# A minibinder against a putative RyR domain-containing protein

Target sequence: MDIIARTFHEANRAYCQALGDDSQKSWDEAPEWQRESARNGVLFHLNGDHGPEASHESWLAEKRAQGWKYGPVKDAEAKEHPCFVPYSELPPEQKAKDYIFRAIVHALGKA

Starting binder: SRARAELVRLYREIAAGARRSRGKMRESLEIFLRLARRILREVDDAAARGAPAAEQRRAYRKLYGLIRFFRVVREVLRRMQ

The two are predicted to dock like this:
């Protein structure tokens, strides 16, 4: 579990950095809620072969329950995120991210 | 420019995987490859202009991020074979 969840987290961190966002903490330095979020994402994909649309909708529901909403710039204090849009409206880089994370879980889960 | 050379090597590996892939996997890999080309252009353009060190460092941070990401993608592709 934690090997897959760590890989999931570090892959997201690396991809965000490639897009110009290096604000993510390493797995070991991340707050527990962030590590738990990664574990939940892994469990989501392990418990079914969900498509990227279902993954995005699950993420929306989770973050909405935590009080997050759409904002044009990511702002953790205001709980605003530019990806609070329907899956079809996501930038291609975000759609590709959702798909590859599903593939990470499936590849590593098939040890 | 060791980092640049490493990204180019990884790019070639990911590109080979994309050619063997179909559907959404191929589309996703091609998006990642396009991002790599954009970052390489950013690094090269900043160097050619003699851009401020801070700008060049920002471009290399993106390049380092993509190197780490591509290593994960390469491992995923290897396990799918």
């Amino acid at each position: 579990m934690d090997i897959i969840a760590r890989t999931f987290h570090e892959a997201n961190r690396a991809y965000c950095q490639a897009l110009g966002d290096d604000s993510q903490k390493s797995w070991d330095e991340a707050p527990e809620w962030q590590r738990e979020s990664a574990r939940n994402g892994v469990l989501f994909h392990l418990n079914g072969d969900h498509g990227p649309e279902a993954s995005h909708e699950s993420w929306l529901a989770e973050k909405r329950a935590q009080g997050w909403k759409y904002g044009p710039v990511k702002d953790a204090e205001a709980k605003e995120h530019p990806c609070f849009v329907p899956y079809s409206e996501l930038p291609p880089e975000q759609k590709a991210k959702d798909y590859i994370f599903r593939a990470i879980v499936h590849a590593l889960g098939k040890a | 420019s060791r980092a640049r050379a490493e990204l180019v090597r990884l790019y070639r590996e990911i590109a080979a995987g994309a050619r063997r892939s179909r559907g959404k996997m191929r589309e996703s890999l091609e998006i990642f490859l396009r991002l790599a080309r954009r970052i390489l252009r950013e690094v090269d353009d900043a160097a050619a202009r003699g851009a401020p060190a801070a700008e060049q460092r920002r471009a290399y941070r993106k390049l380092y991020g993509l190197i780490r990401f591509f290593r994960v993608v390469r491992e995923v592709l290897r396990r799918m074979q």

All structures here are computed, and every change in binding is a prediction rather than a measurement.

## The target's Gln17 edge and Ala96 patch

Consider Arg61Met. Relative to the starting baseline, predicted affinity is essentially unchanged, and the baseline stands. On binder helix 3, methionine gives up a salt bridge to target Asp22, keeps the backbone hydrogen bond to Gln17, and lies against Gln17, Gly20 and Asp22. The charge seems dispensable.

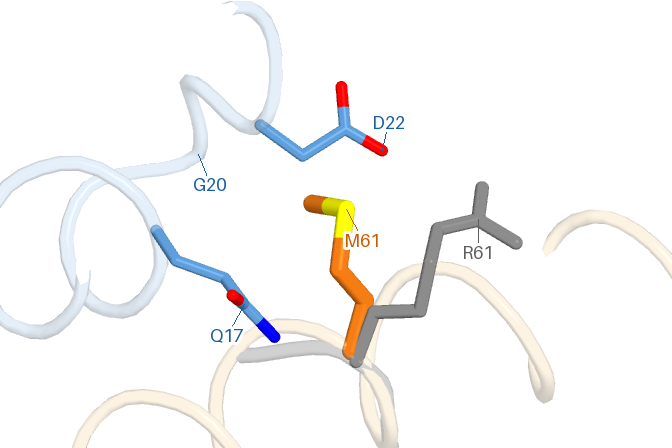
Binder Arg61Met beside target Gln17, Gly20 and Asp22, with the old side chain gray, the new one orange and target residues blue. Each close-up shows one of several predicted models, with close polar atoms joined by dashes; the text goes by what most predictions agree on, which may be fewer bonds.

Note on Lys24Tyr with Leu35Ile: predicted binding goes up, and both edits enter the baseline. On helix 2, Lys24 meets only target Tyr99, whereas tyrosine also reaches Pro52 and hydrogen-bonds to Glu53. Ile35 adds target Tyr15 and Glu93 to leucine's contact with Leu19. Either wider footprint could explain the gain.

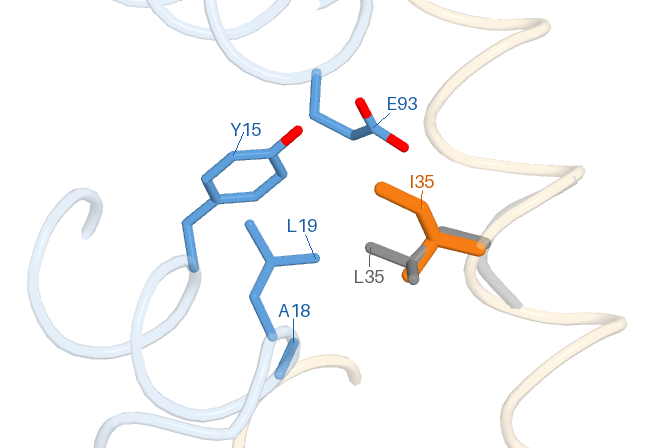
Binder Leu35Ile with target Tyr15, Ala18, Leu19 and Glu93.

Here Arg68Met with Val76Phe is examined. Modelled binding is about the same, so neither is kept. Met68 removes a positive charge near target Arg13 but loses a hydrogen bond to Gln17. Phe76 gains target Ile100 and drops Ala107, while binder Phe69 and Val72 lose some contacts. These trades may cancel.

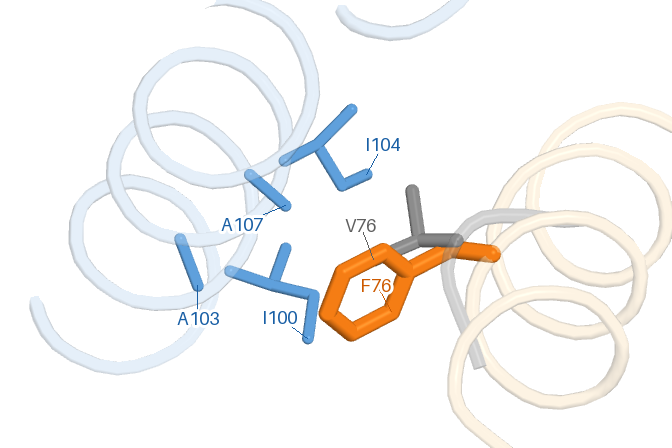
Binder Val76Phe with target Ile100, Ala103, Ile104 and Ala107.

The Ile31Ser, Phe32Lys, Arg61Lys mutant has lower predicted affinity than the baseline and is dropped. Ile31 covers target Pro92, Glu93 and Ala96; serine only grazes the last two. Lys32 retains target Tyr15 but loses Ala96 and Ile100. Lys61 reproduces arginine's interactions, so lost hydrophobic cover on helix 2 is the likelier cause.

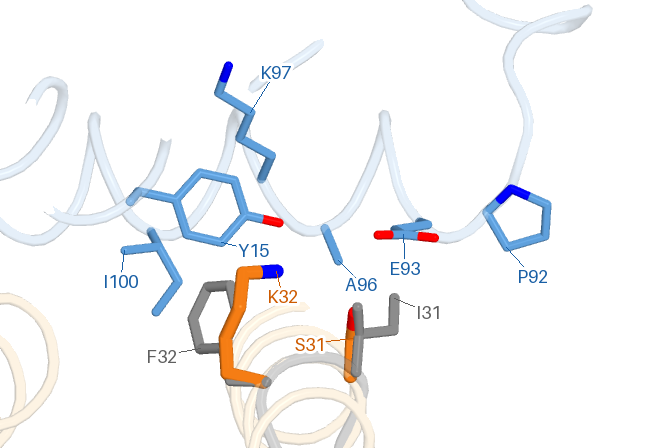
Binder Phe32Lys and Ile31Ser with target Tyr15, Pro92, Glu93, Ala96 and Ile100.

Consider Tyr24Lys, Ile31Ala and Phe32Tyr. Computed affinity is lowered, and the baseline stays. Lys24 surrenders target Pro52 and Glu53, and Ala31 just brushes Ala96. Tyr32 preserves phenylalanine's contacts and adds a hydrogen bond to the target's Ala96 backbone, which suggests the other two edits carry the cost.

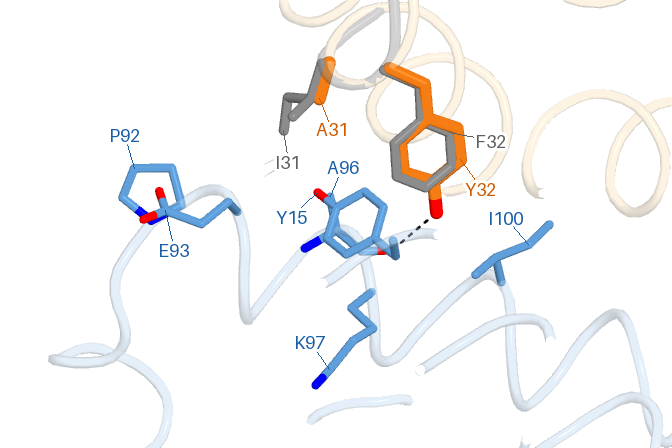
Binder Phe32Tyr and Ile31Ala with target Tyr15, Pro92, Glu93, Ala96 and Ile100.

## Binder helix 3 and the interface margins

Note on Phe69Glu with Val72Thr: predicted binding goes down sharply, and both are discarded. Phe69 sits among target Ala11, Ala14, Tyr15 and Ile100, with Val72 against Ala11 and Ile104. The mutant cannot be placed reliably on the target. Burying polar groups in this nonpolar patch is probably costly.

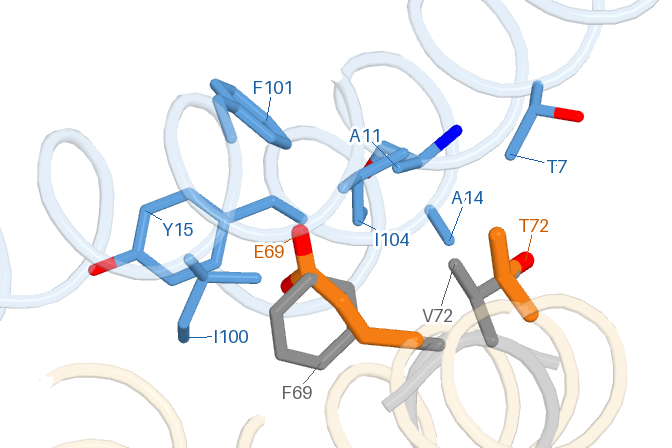
Binder Phe69Glu and Val72Thr with target Ala11, Ala14, Tyr15, Ile100 and Ile104.

Here Tyr60Gln is examined. Predicted binding is unaffected, and the edit is not kept. Neither side chain makes lasting contact with the target, which fits a helix 3 position outside the interface.

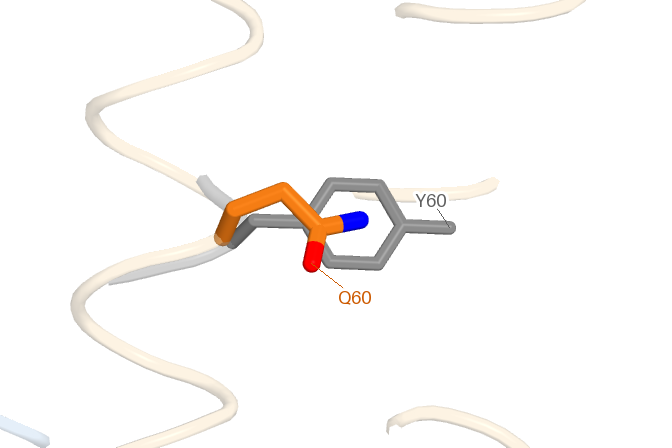
Binder Tyr60Gln, with no target residue close enough to draw.

The Met25Glu, Lys62Arg mutant roughly matches the baseline in computed affinity and does not replace it. Glu25 loses methionine's contact with target Ile100 but stays against Tyr99 and hydrogen-bonds to it. Arg62 meets target Ala18 and Gly20 just as lysine does, a conservative exchange.

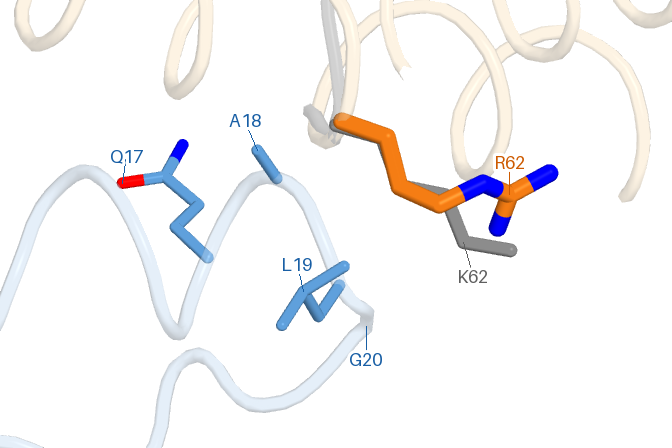
Binder Lys62Arg with target Gln17, Ala18, Leu19 and Gly20.

Consider Arg61Gln. Predicted affinity is neither raised nor lowered appreciably, so Arg61 stays. Glutamine trades the salt bridge with target Asp22 for another hydrogen bond to Gln17. The backbone bond to Gln17 persists, and may matter more than the side chain.

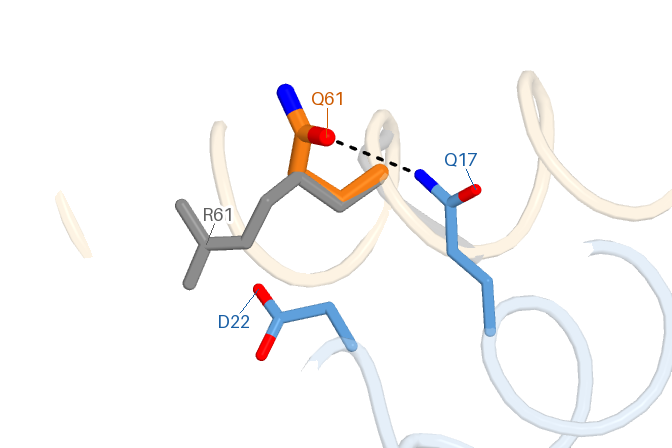
Binder Arg61Gln with target Gln17 and Asp22.

## Around target Tyr99 and Tyr15

Note on Met25Asn: predicted binding goes up, and the edit joins the baseline. Asparagine keeps target Tyr99 and releases Ile100, while binder Tyr24 gains hydrogen bonds to the backbone of target Lys95 and Tyr99. The shorter side chain may let helix 2 settle differently. Glu25, tried alongside Lys62Arg, brings no such gain, so polarity alone seems insufficient.

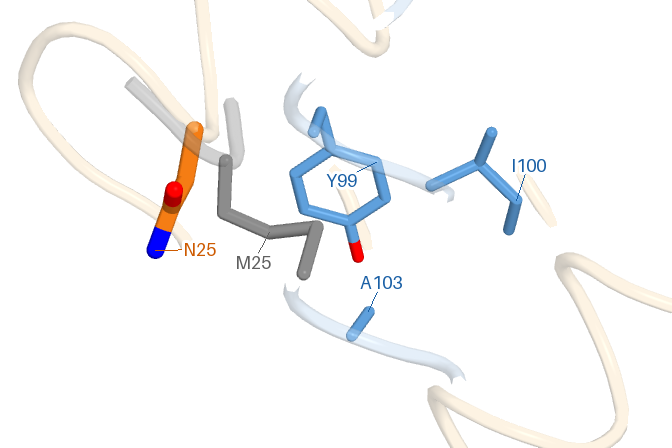
Binder Met25Asn with target Tyr99, Ile100 and Ala103.

Here Phe32Leu, Ile39Ala and Tyr64Lys are examined. Modelled binding is greatly diminished, and none is kept. Leu32 holds target Tyr15 but exchanges Ala96 and Tyr99 for Ile100. Ala39 no longer reaches target Ala18, and position 64 only skims Gln17 either way. Shrinking two hydrophobic side chains plausibly loosens helix 2.

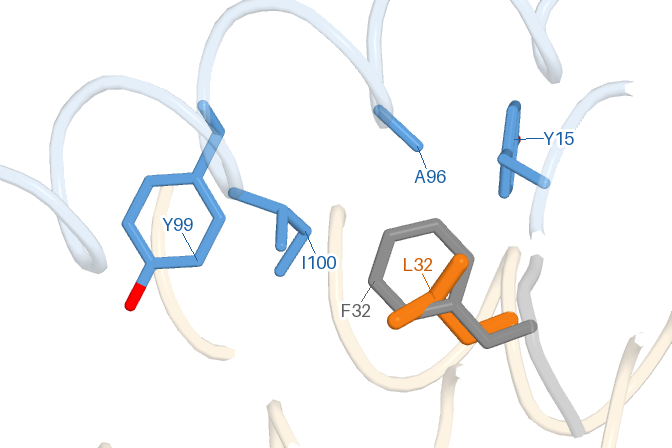
Binder Phe32Leu with target Tyr15, Ala96, Tyr99 and Ile100.

The Leu66Phe mutant falls far below the baseline in predicted affinity and is dropped. The ring adds target Tyr15 to leucine's contact with Ala18. However, binder Arg61 loses its backbone bond to target Gln17, and Lys62 leaves Gly20. The extra bulk appears to prop this end of helix 3 away.

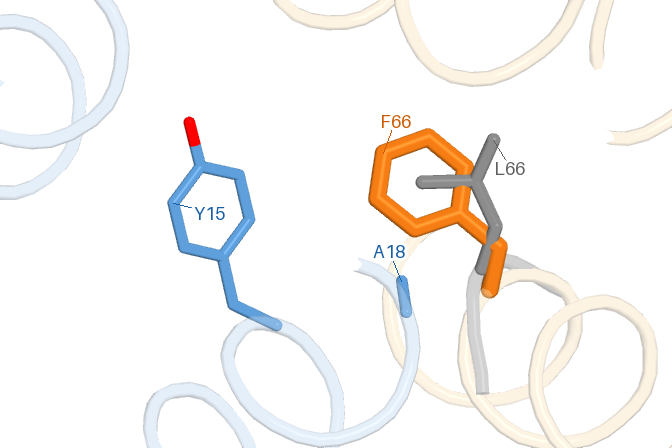
Binder Leu66Phe with target Tyr15 and Ala18.

Consider Phe69Glu alone. Computed affinity is steeply lowered, so Phe69 stays. The ring rests against target Ala14, Tyr15 and Ile100; with glutamate, no dependable bound arrangement emerges. This edit suffices without Val72Thr, probably because it replaces an aromatic anchor with an unpartnered charge.

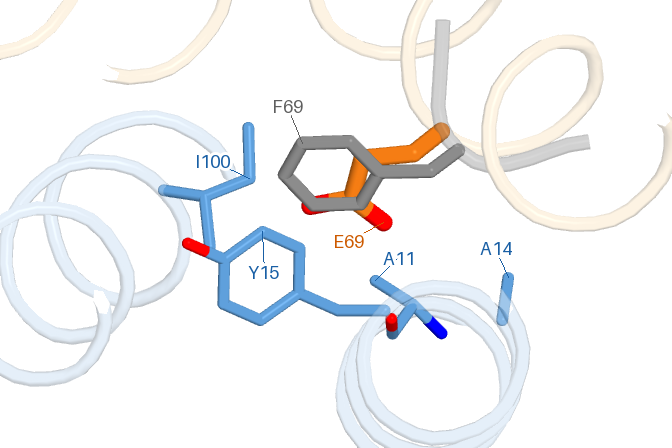
Binder Phe69Glu with target Ala11, Ala14, Tyr15 and Ile100.

## The target's Lys95–Tyr99 stretch and Ala18

Note on Ser28Arg, Leu77Lys and Arg79His: predicted binding goes down, and the baseline holds. Ser28 touches target Ala96 and Tyr99. Arginine adds a salt bridge to Asp98 and hydrogen bonds to Tyr87 and the Lys95 backbone, but binder Tyr24 loses its hold on Lys95. His79 gives up target Leu108, and position 77 remains marginal. The new polar bonds apparently fail to repay the losses.

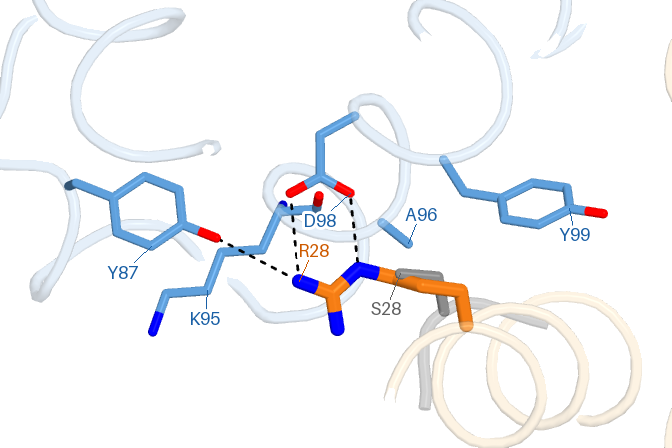
Binder Ser28Arg with target Tyr87, Lys95, Ala96, Asp98 and Tyr99.

Here Leu29Val, Gly65Asn and Val72Leu are examined. Predicted binding is strongly diminished, and all are discarded. Val29 loses target Tyr99, and Leu72 shifts from Ile100 toward Thr7 and Ala11. Asn65 presses against target Gln17 and Ala18, which glycine hardly touches. Binder Arg61 and Lys62 lose the same contacts as with Leu66Phe, again suggesting crowding.

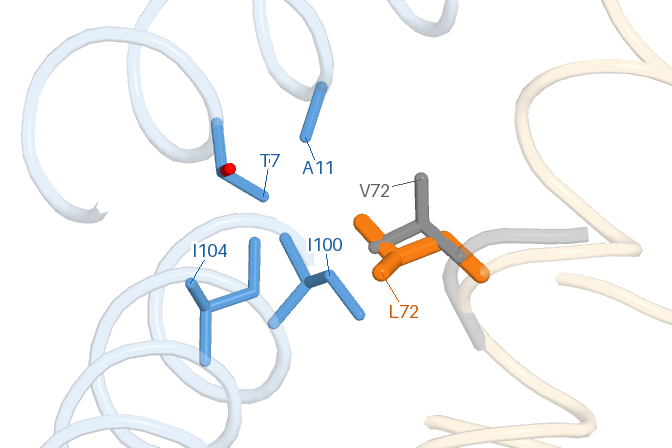
Binder Val72Leu with target Thr7, Ala11, Ile100 and Ile104.

The Tyr24Phe, Gly65Ala, Arg79Thr mutant has much lower modelled affinity and is set aside. Lacking the hydroxyl, Phe24 makes no hydrogen bonds to the target backbone and moves to Ile100, while binder residues 28, 29 and 32 all leave target Tyr99. Ala65 adds bulk against target Gln17 and Ala18, and Thr79 loses Leu108. Any of the three could contribute.

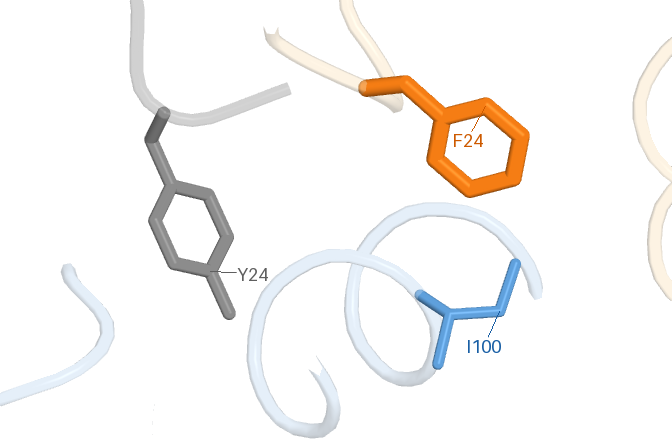
Binder Tyr24Phe with target Ile100, the old binder laid onto the new pose.

Consider Ala16Pro, Ser28Ala and Arg61Met. Predicted affinity is raised, and all three enter the baseline. Pro16, in helix 1, stays clear of the target like the alanine it replaces. Ala28 keeps serine's contacts, and Met61 again trades its salt bridge for packing. Binder Tyr24 gains contact and a backbone hydrogen bond with target Ala96. Alanine's helix preference may help, but the contacts do not single out an edit.

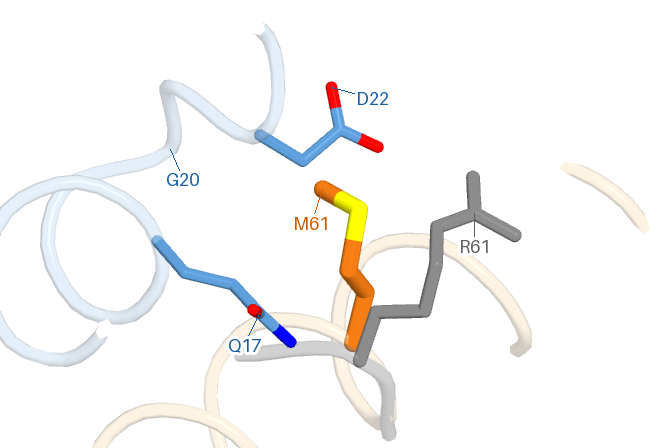
Binder Arg61Met with target Gln17, Gly20 and Asp22.

Note on Tyr24Asp, Ile31Val and Phe32Leu: predicted binding goes down sharply, and the baseline is retained. Tyr24 spans target Pro52, Lys95, Ala96, Asp98 and Tyr99, whereas aspartate reaches only Tyr99. Leu32 again abandons target Ala96 and Tyr99, while Val31 keeps isoleucine's partners. Losing the two rings is the likely cause.

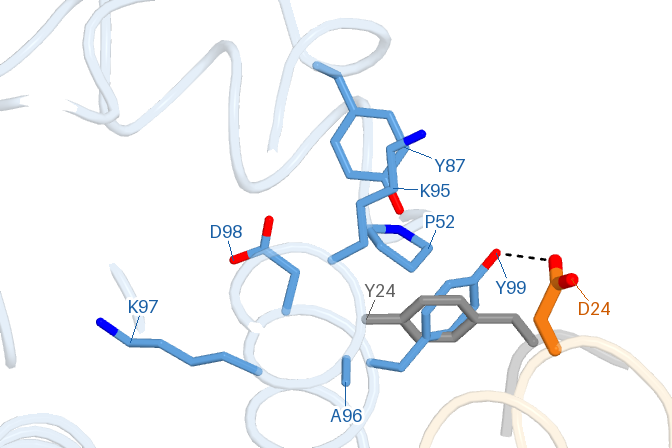
Binder Tyr24Asp with target Pro52, Lys95, Ala96, Asp98 and Tyr99.

## What the interface asks of a binder

The best design carries Ala16Pro, Lys24Tyr, Met25Asn, Ser28Ala, Leu35Ile and Arg61Met. It is predicted to bind far better than the start, with a confidently modelled interface.

Final binder: SRARAELVRLYREIAPGARRSRGYNREALEIFLRIARRILREVDDAAARGAPAAEQRRAYMKLYGLIRFFRVVREVLRRMQ

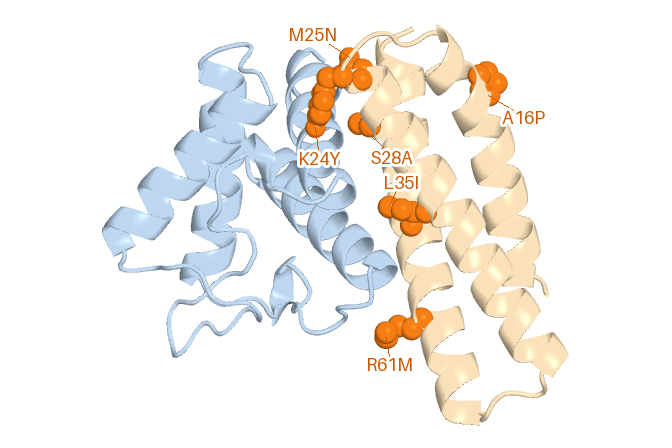
The final complex, with the target pale blue, the binder pale orange and side chains that differ from the start as orange spheres.

On binder helix 2, the predictions favor tyrosine at 24, hydrogen-bonded to the backbone of the target's Lys95–Tyr99 stretch, with compact neighbors such as Asn25 and Ala28. They also favor an aromatic ring at 32 and branched hydrophobic residues at 31, 35 and 39, covering target Ala96, Tyr15 and Ala18. Much of this evidence comes from combined edits.

On helix 3, they favor Phe69 against target Ala14, Tyr15 and Ile100, with nonpolar residues at 72 and 76 over Ile104. Gly65 and Leu66 appear to allow a close approach to target Ala18, and Arg79 reaches Leu108. Binder positions 60 and 61 tolerate substitution.

The predictions argue against a negative charge at binder position 69, added bulk at 66 and probably 65, and smaller hydrophobic side chains along helix 2's contact face. Extra salt bridges are not reliably rewarded, and preserving the close fit seems to count for more.